# Tuning a minibinder against a bacterial protein-tyrosine-phosphatase

The starting design was a helical minibinder of 91 residues with no confidently predicted way of sitting on its target, a bacterial protein-tyrosine-phosphatase. Every structure and every effect on binding described here was computed, not measured.

Target: MTRILFVCLGNICRSPMAEYLCRKMAAEQGIPLLTASAGTSGWHDGEGMHCGTAEVLESAGIAGNGFVSRQVRRSDFEDYDYLLAMDADNLAELERLFGRHPQKIFLITDLLADAAYDHVPDPWYTGRFNQTRDILTACCRVLLARLAAGQPLRSPSGEAAAGP

Starting binder: SKVTKEELEKAFNKLYKKVVEKYGGVLSKELLEKLREKFKEMLKNPKARHAKRPMKLLLPYIMHMVEHGEPPKSVEKMLEKAVEELEEYSQ

Structure prediction before any mutation:
């Protein structure tokens, strides 16, 4: 069973949203998946998710009860198959902690074709939780399609596979 | 990414002024004085480069809280986190 850690700054807005959305989508498709989330900062350790995130999840029929924010820890590298960052700052911190591992640790928006987004917008600053939900939903759809096909989330070459 | 002393000092001074304006009668004077002292120490210490990145992220985060009128206790908690980050470079 694949294990995915979604990582943002505070672990109250973006990464809990990804954790719960992806879990629900995986269950709907019958795809075995363990999801979790953490923050690079630890600033909100022990807190629940942001009310804006909880509202998005509730509107999708997802109960977020029992969620507790936490900081990324060193054991996360071994405990998860993928650590997916929401933006470049999150990625830089993961790489500082664990080194460069582009097939395991990368921007979640790298899953999207055509460079549609280079990060997941932080609704803490934008106030636009539905925009963040829509981007994460698109990322999770690609993620789950690759898992269902038995493919790695990132090719060993770090880019699109070489053509014939 | 690079963070200059000038950028950090400008962000800190802006935040400090706004915090005093909105919360000066409610927040601990001791905390505010300690925060300013530790920040100045960080700017003077050539070994403090490890504190610059956390401050680059934390100062605008707190500023956003202040601008949106977050409760004094919530702002105080984050200012305490800022002091903690600044103290870590001295070890």
């Amino acid at each position: 069973m694949t294990r995915i850690l979604f990582v943002c700054l505070g672990n109250i807005c973006r990464s809990p949203m990804a954790e719960y959305l992806c879990r629900k989508m995986a269950a709907e498709q019958g795809i075995p998946l363990l999801t979790a989330s953490a923050g690079t900062s630890g600033w909100h350790d022990g807190e629940g998710m942001h009310c804006g995130t909880a509202e998005v999840l509730e509107s999708a029929g997802i109960a977020g009860n029992g969620f507790v924010s936490r900081q990324v820890r060193r054991s996360d590298f071994e405990d998860y198959d993928y650590l997916l960052a929401m933006d470049a700052d999150n990625l830089a911190e993961l790489e500082r902690l664990f080194g460069r591992h582009p097939q395991k640790i990368f921007l979640i928006t790298d899953l999207l074709a055509d460079a549609a987004y280079d990060h997941v917008p932080d609704p803490w600053y934008t106030g636009r939780f539905n925009q963040t939900r829509d981007i994460l939903t698109a990322c999770c759809r690609v993620l789950l399609a690759r898992l269902a096909a038995g493919q790695p989330l990132r090719s060993p070459s770090g880019e699109a596979a070489a053509g014939p | 990414s690079k963070v200059t002393k000038e950028e950090l000092e400008k962000a800190f001074n802006k935040l400090y002024k706004k915090v005093v304006e909105k919360y000066g009668g409610v927040l601990s004077k001791e905390l505010l004085e300690k925060l300013r002292e530790k920040f100045k120490e960080m700017l003077k210490n050539p070994k403090a480069r490890h504190a610059k990145r956390p401050m680059k992220l934390l100062l605008p985060y707190i500023m956003h809280m202040v601008e949106h009128g977050e409760p004094p206790k919530s702002v105080e908690k984050m200012l305490e986190k800022a002091v903690e980050e600044l103290e870590e470079y001295s070890q």

Each round made one or two substitutions in the best design so far, and only improvements were carried forward.

## The binder's third and fourth helices

Round 1 tried E85D in helix 4, a predicted loss for binding. Aspartate keeps glutamate's negative charge on a shorter side chain. Neither version docked convincingly, so no contacts explained the difference.

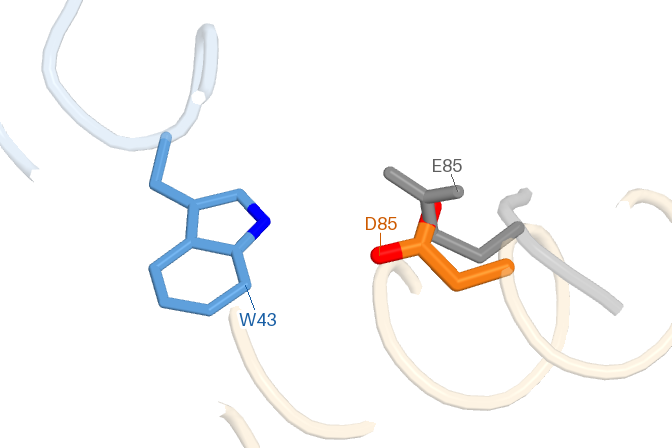
E85D near target W43, with the old side chain in gray, the new one in orange and target residues in blue. The close-ups each come from a single predicted structure, whose polar contacts are dashed; the discussion ignores those that don't recur across predictions.

Round 2 tried E85N, and the starting design was the better predicted binder of the two. Trading the acid for a short, neutral amide left the placement just as uncertain.

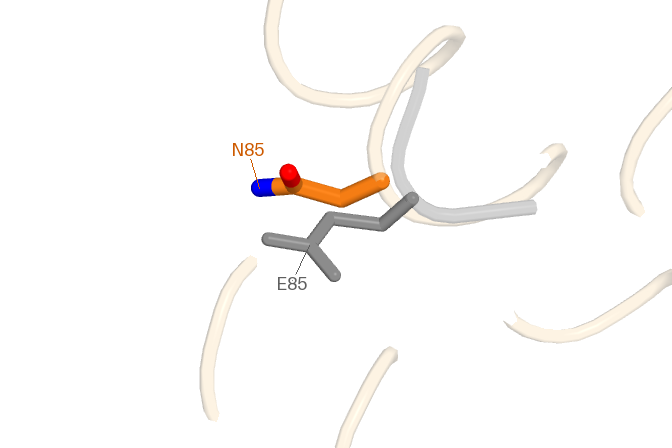
E85N, with the old binder laid onto the new pose and no target residue near enough to draw.

When round 3 combined H64L in helix 3 with K77H in helix 4, predicted affinity fell. The pair removed a polar ring and a long, positive side chain, but without a reliable pose neither could be blamed.

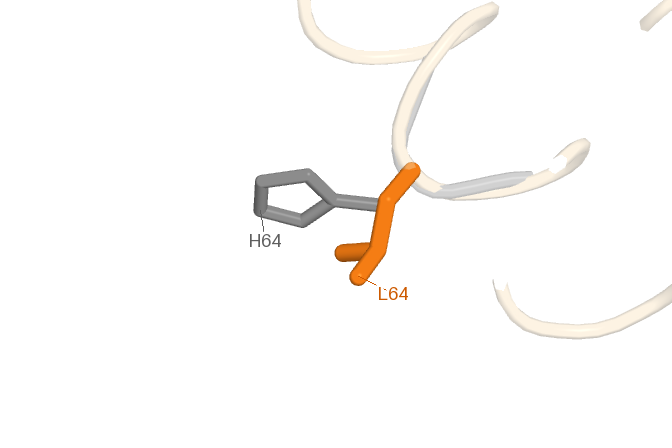
H64L, with the old binder laid onto the new pose and no target residue close by.

Round 4 paired P54Y in helix 3 with M78F in helix 4, giving a weaker modelled binder. The added aromatic rings did not settle it onto the target, and the starting design stayed.

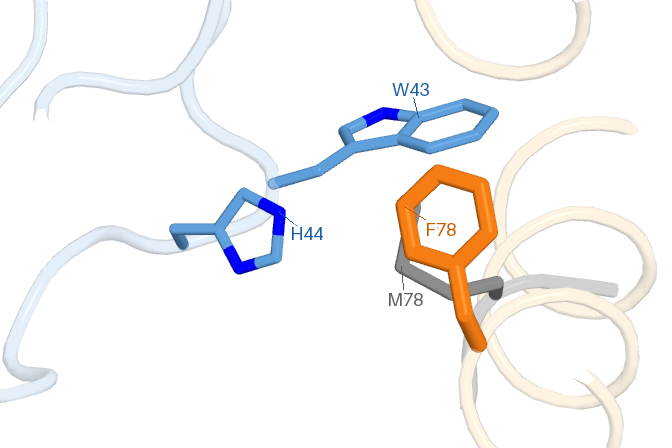
M78F beside target W43 and H44.

Round 5 brought Y61H in helix 3 and S74K in helix 4, which looked like an upgrade in the prediction. Both were kept, and the binder now had a defined pose. H61 nestled against the target's W43, H44 and W124, hydrogen-bonding to H44, W124 and the backbone of Y125. K74 formed a salt bridge with target E47.

Histidine is smaller than tyrosine and can both donate and accept hydrogen bonds, which plausibly suited this aromatic yet polar patch. Because the substitutions came together, neither could take sole credit.

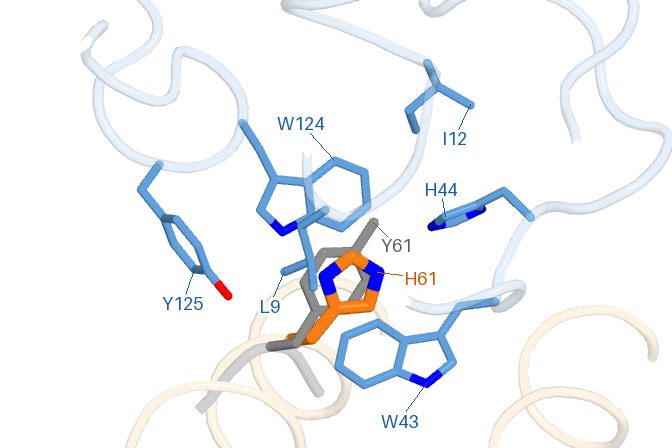
Y61H among target L9, I12, W43, H44, W124 and Y125.

## Around the target's W43

Round 6 tried M63L in helix 3, a loss for predicted binding. Neither methionine nor the branched leucine held steady contact with the target. Elsewhere, binder L57 came to rest on target D89, while binder K52 lost its salt bridge to that residue. Any effect was probably indirect.

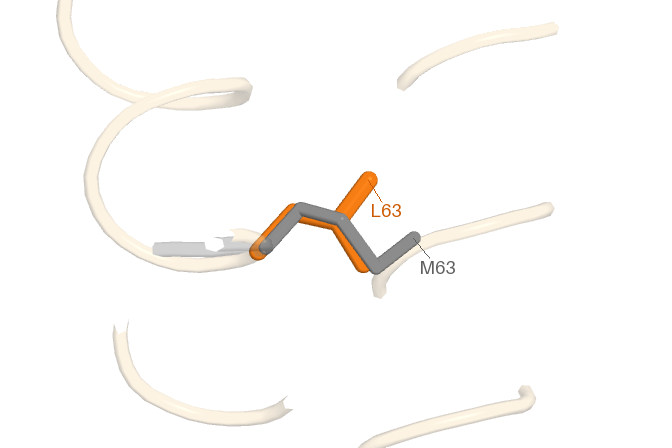
M63L, with no target residue close enough to show.

Round 7 tried H61W, and the best design so far was by far the better predicted binder. The histidine had combined close packing with hydrogen bonds, whereas the tryptophan variant could not be placed reliably. Its larger ring system probably did not fit, and it lacks histidine's acceptor nitrogen.

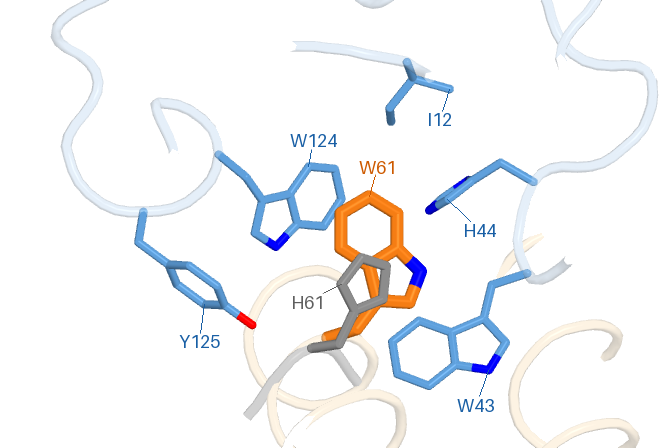
H61W, with the variant laid onto the earlier design's pose near target I12, W43, H44, W124 and Y125.

With E85A in round 8, predicted affinity fell. The glutamate had lain against target W43 and hydrogen-bonded to it, but alanine made no lasting contact. Binder L57 picked up contact with W43, and the bridge from binder K52 to target D89 disappeared. Either lost interaction may have mattered.

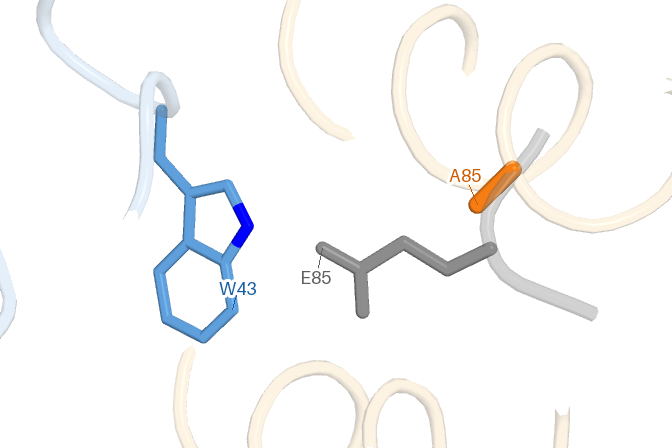
E85A beside target W43.

Round 9 combined P54T and E85G into a stronger modelled binder, and both were carried forward. Unlike the proline, T54 just brushed target W43, while G85 gave up the glutamate's contacts there. Binder H50 and L57 settled against target R96 and D89, respectively, and the K52 salt bridge was lost.

Replacing proline frees a backbone amide, so helix 3 may have adjusted enough to outweigh the missing glutamate. Neither substitution was tested alone, so this did not show that glycine helped.

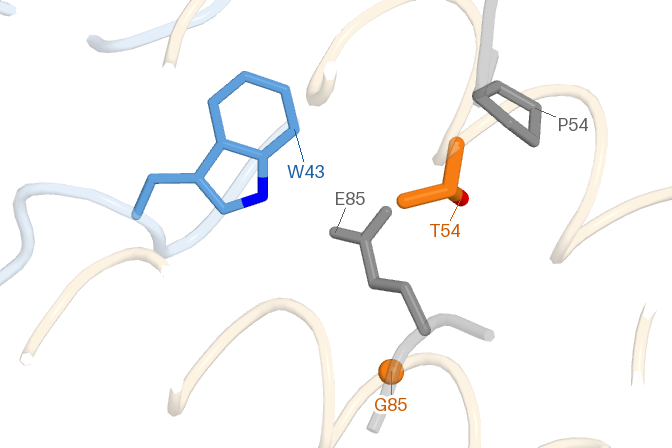
E85G and P54T with target W43.

Round 10 tested L57W with H61A, both in helix 3, and the prediction showed a large downgrade. L57 had rested on target L9 and D89, while H61 had supplied its hydrogen bonds and aromatic packing. The variant had no dependable pose. Crowding at 57, an emptied site at 61, or both could have been responsible.

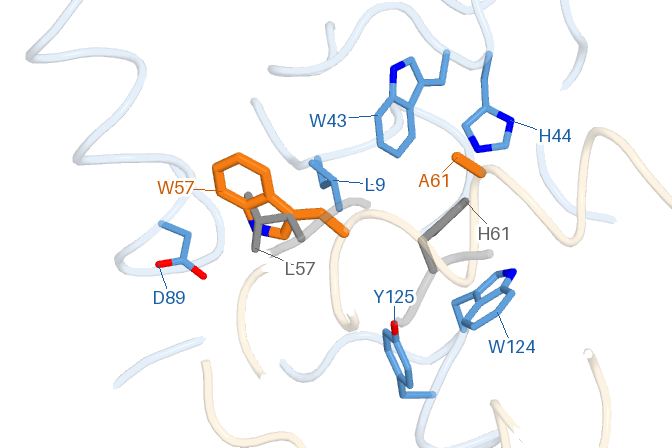
L57W and H61A among target L9, W43, H44, D89, W124 and Y125.

Round 11 paired L57G with K77E, a large loss for predicted binding. The docking again became uncertain. Glycine removed the leucine's packing and tends to loosen helices. Binder K77 had formed a salt bridge with target E47, so glutamate there would be expected to repel. The two effects could not be separated.

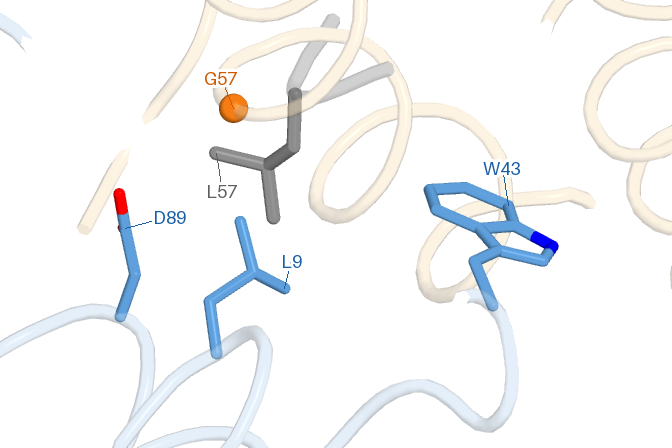
L57G near target L9, W43 and D89.

Round 12 tried G85D, and the variant was the better predicted binder, so it was kept. Where glycine had offered no steady contact, aspartate hydrogen-bonded to target W43, whose ring NH is a natural partner for a carboxylate. Aspartate at this position had lost to glutamate in round 1, but in a binder with no settled pose. A residue's value evidently depended on its surroundings and on what it replaced.

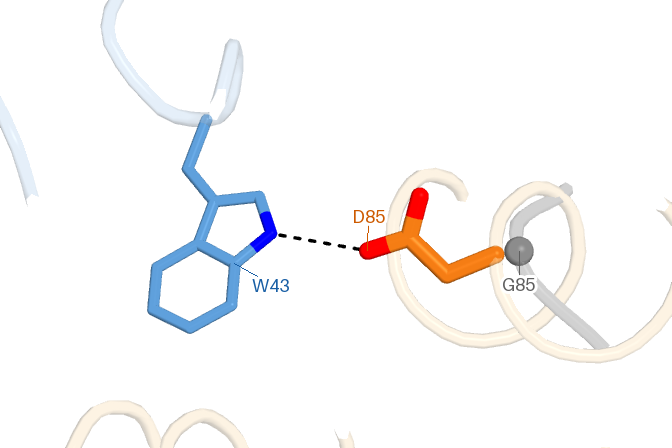
G85D beside target W43.

When round 13 put R53I and L58N into helix 3, predicted affinity fell sharply. R53 had only grazed target A92, while L58 had lain against target W43. The variant lost its defined pose. Polar asparagine seems a poor substitute for leucine against a tryptophan ring, although removing the arginine may also have hurt.

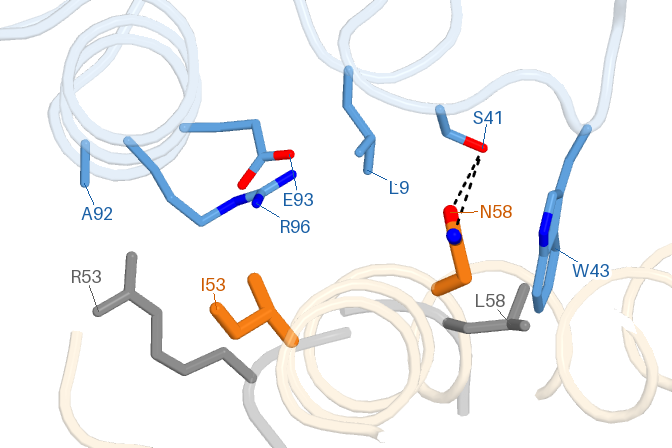
L58N and R53I near target L9, S41, W43, A92, E93 and R96.

## Around the target's D89 and E93

Round 14 introduced E80K in helix 4, giving a stronger modelled binder that was carried forward. Neither residue at 80 touched the target consistently. However, binder H50 gave up its hydrogen bond and packing with target R96. Binder R49 now lay against R96, despite their like charges, and formed a salt bridge with target E93. A more positive binder may have suited this acidic surface, but the contacts did not show how the effect reached R49.

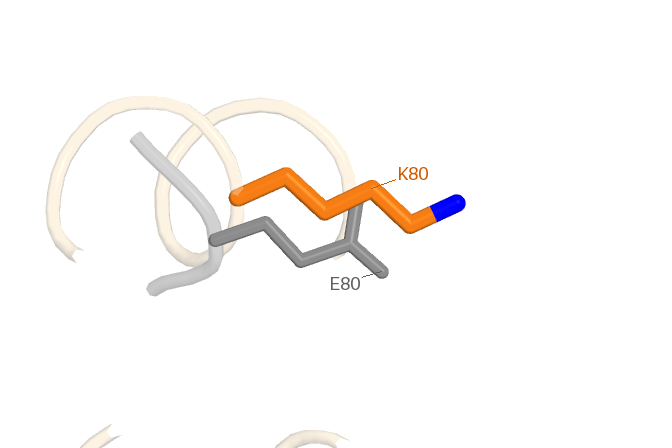
E80K, with no target residue within drawing range.

Round 15 tried L57Y, which looked like a downgrade in the prediction. Tyrosine kept the leucine's packing on target L9 and D89 and added a hydrogen bond to D89. Binder K52 also regained its salt bridge there. The contacts did not explain the loss, and extra bonds were no guarantee of a better design.

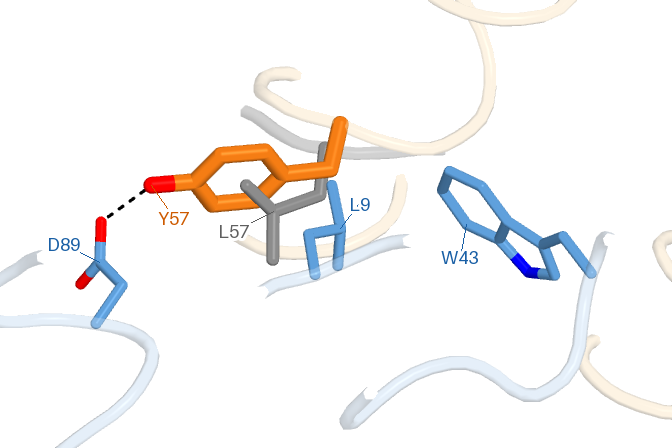
L57Y near target L9, W43 and D89.

Round 16 tried R49D in helix 3, a predicted loss for binding. The arginine had bridged to target E93 and leaned on R96, whereas the short, negative aspartate held on to neither. Salt bridges from binder R53 to target E93 and from binder K56 to target D89 also vanished, as did the hydrogen bond from binder K77 to the backbone of target D45. The charge reversal seemed to disturb the interface well beyond its own position.

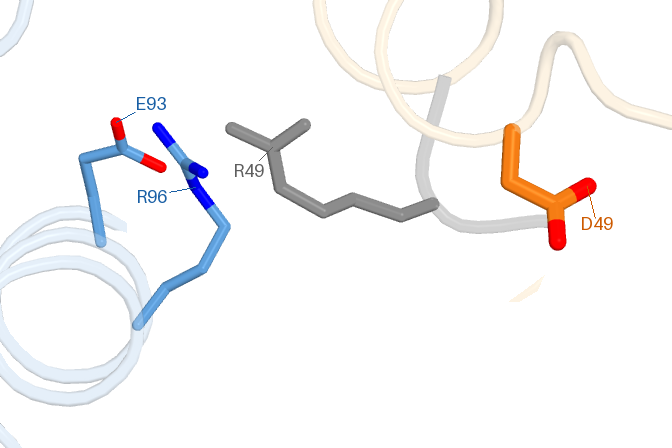
R49D with target E93 and R96.

## The resulting interface

The best design overall came from round 14 and differed from the start by P54T, Y61H, S74K, E80K and E85D. It was predicted to bind far better than the starting design, with a confidently modelled interface.

Final binder: SKVTKEELEKAFNKLYKKVVEKYGGVLSKELLEKLREKFKEMLKNPKARHAKRTMKLLLPHIMHMVEHGEPPKKVEKMLKKAVEDLEEYSQ

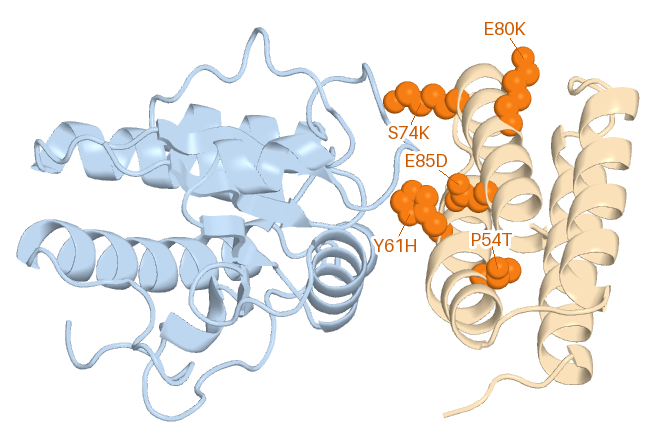
The final complex, with the target in pale blue, the binder in pale orange and side chains that differ from the start as orange spheres.

For this target, the predictions favor a compact, hydrogen-bonding ring at binder position 61. Histidine there packs between target W43 and W124 and bonds to H44, W124 and the Y125 backbone. Binder H64 and M65 add further cover on W124. Target W43 is surrounded by the nonpolar parts of binder L58, M78 and K81, with D85 supplying a hydrogen bond. At binder position 57, leucine was the preferred partner for target L9 and D89.

The target's acidic residues are best met by long, positive side chains: binder R49 and R53 for E93, K56 for D89, and K77 for E47. Lysine at 80 was also favored, apparently indirectly, while K74 was no longer among the final contacts.

The predictions argue against tryptophan at 61, tyrosine at 57, leucine at 63, alanine in place of an acid at 85, and aspartate at 49. With less certainty, because they were tested only in pairs, they also discourage alanine at 61, glycine or tryptophan at 57, isoleucine at 53, asparagine at 58 and glutamate at 77.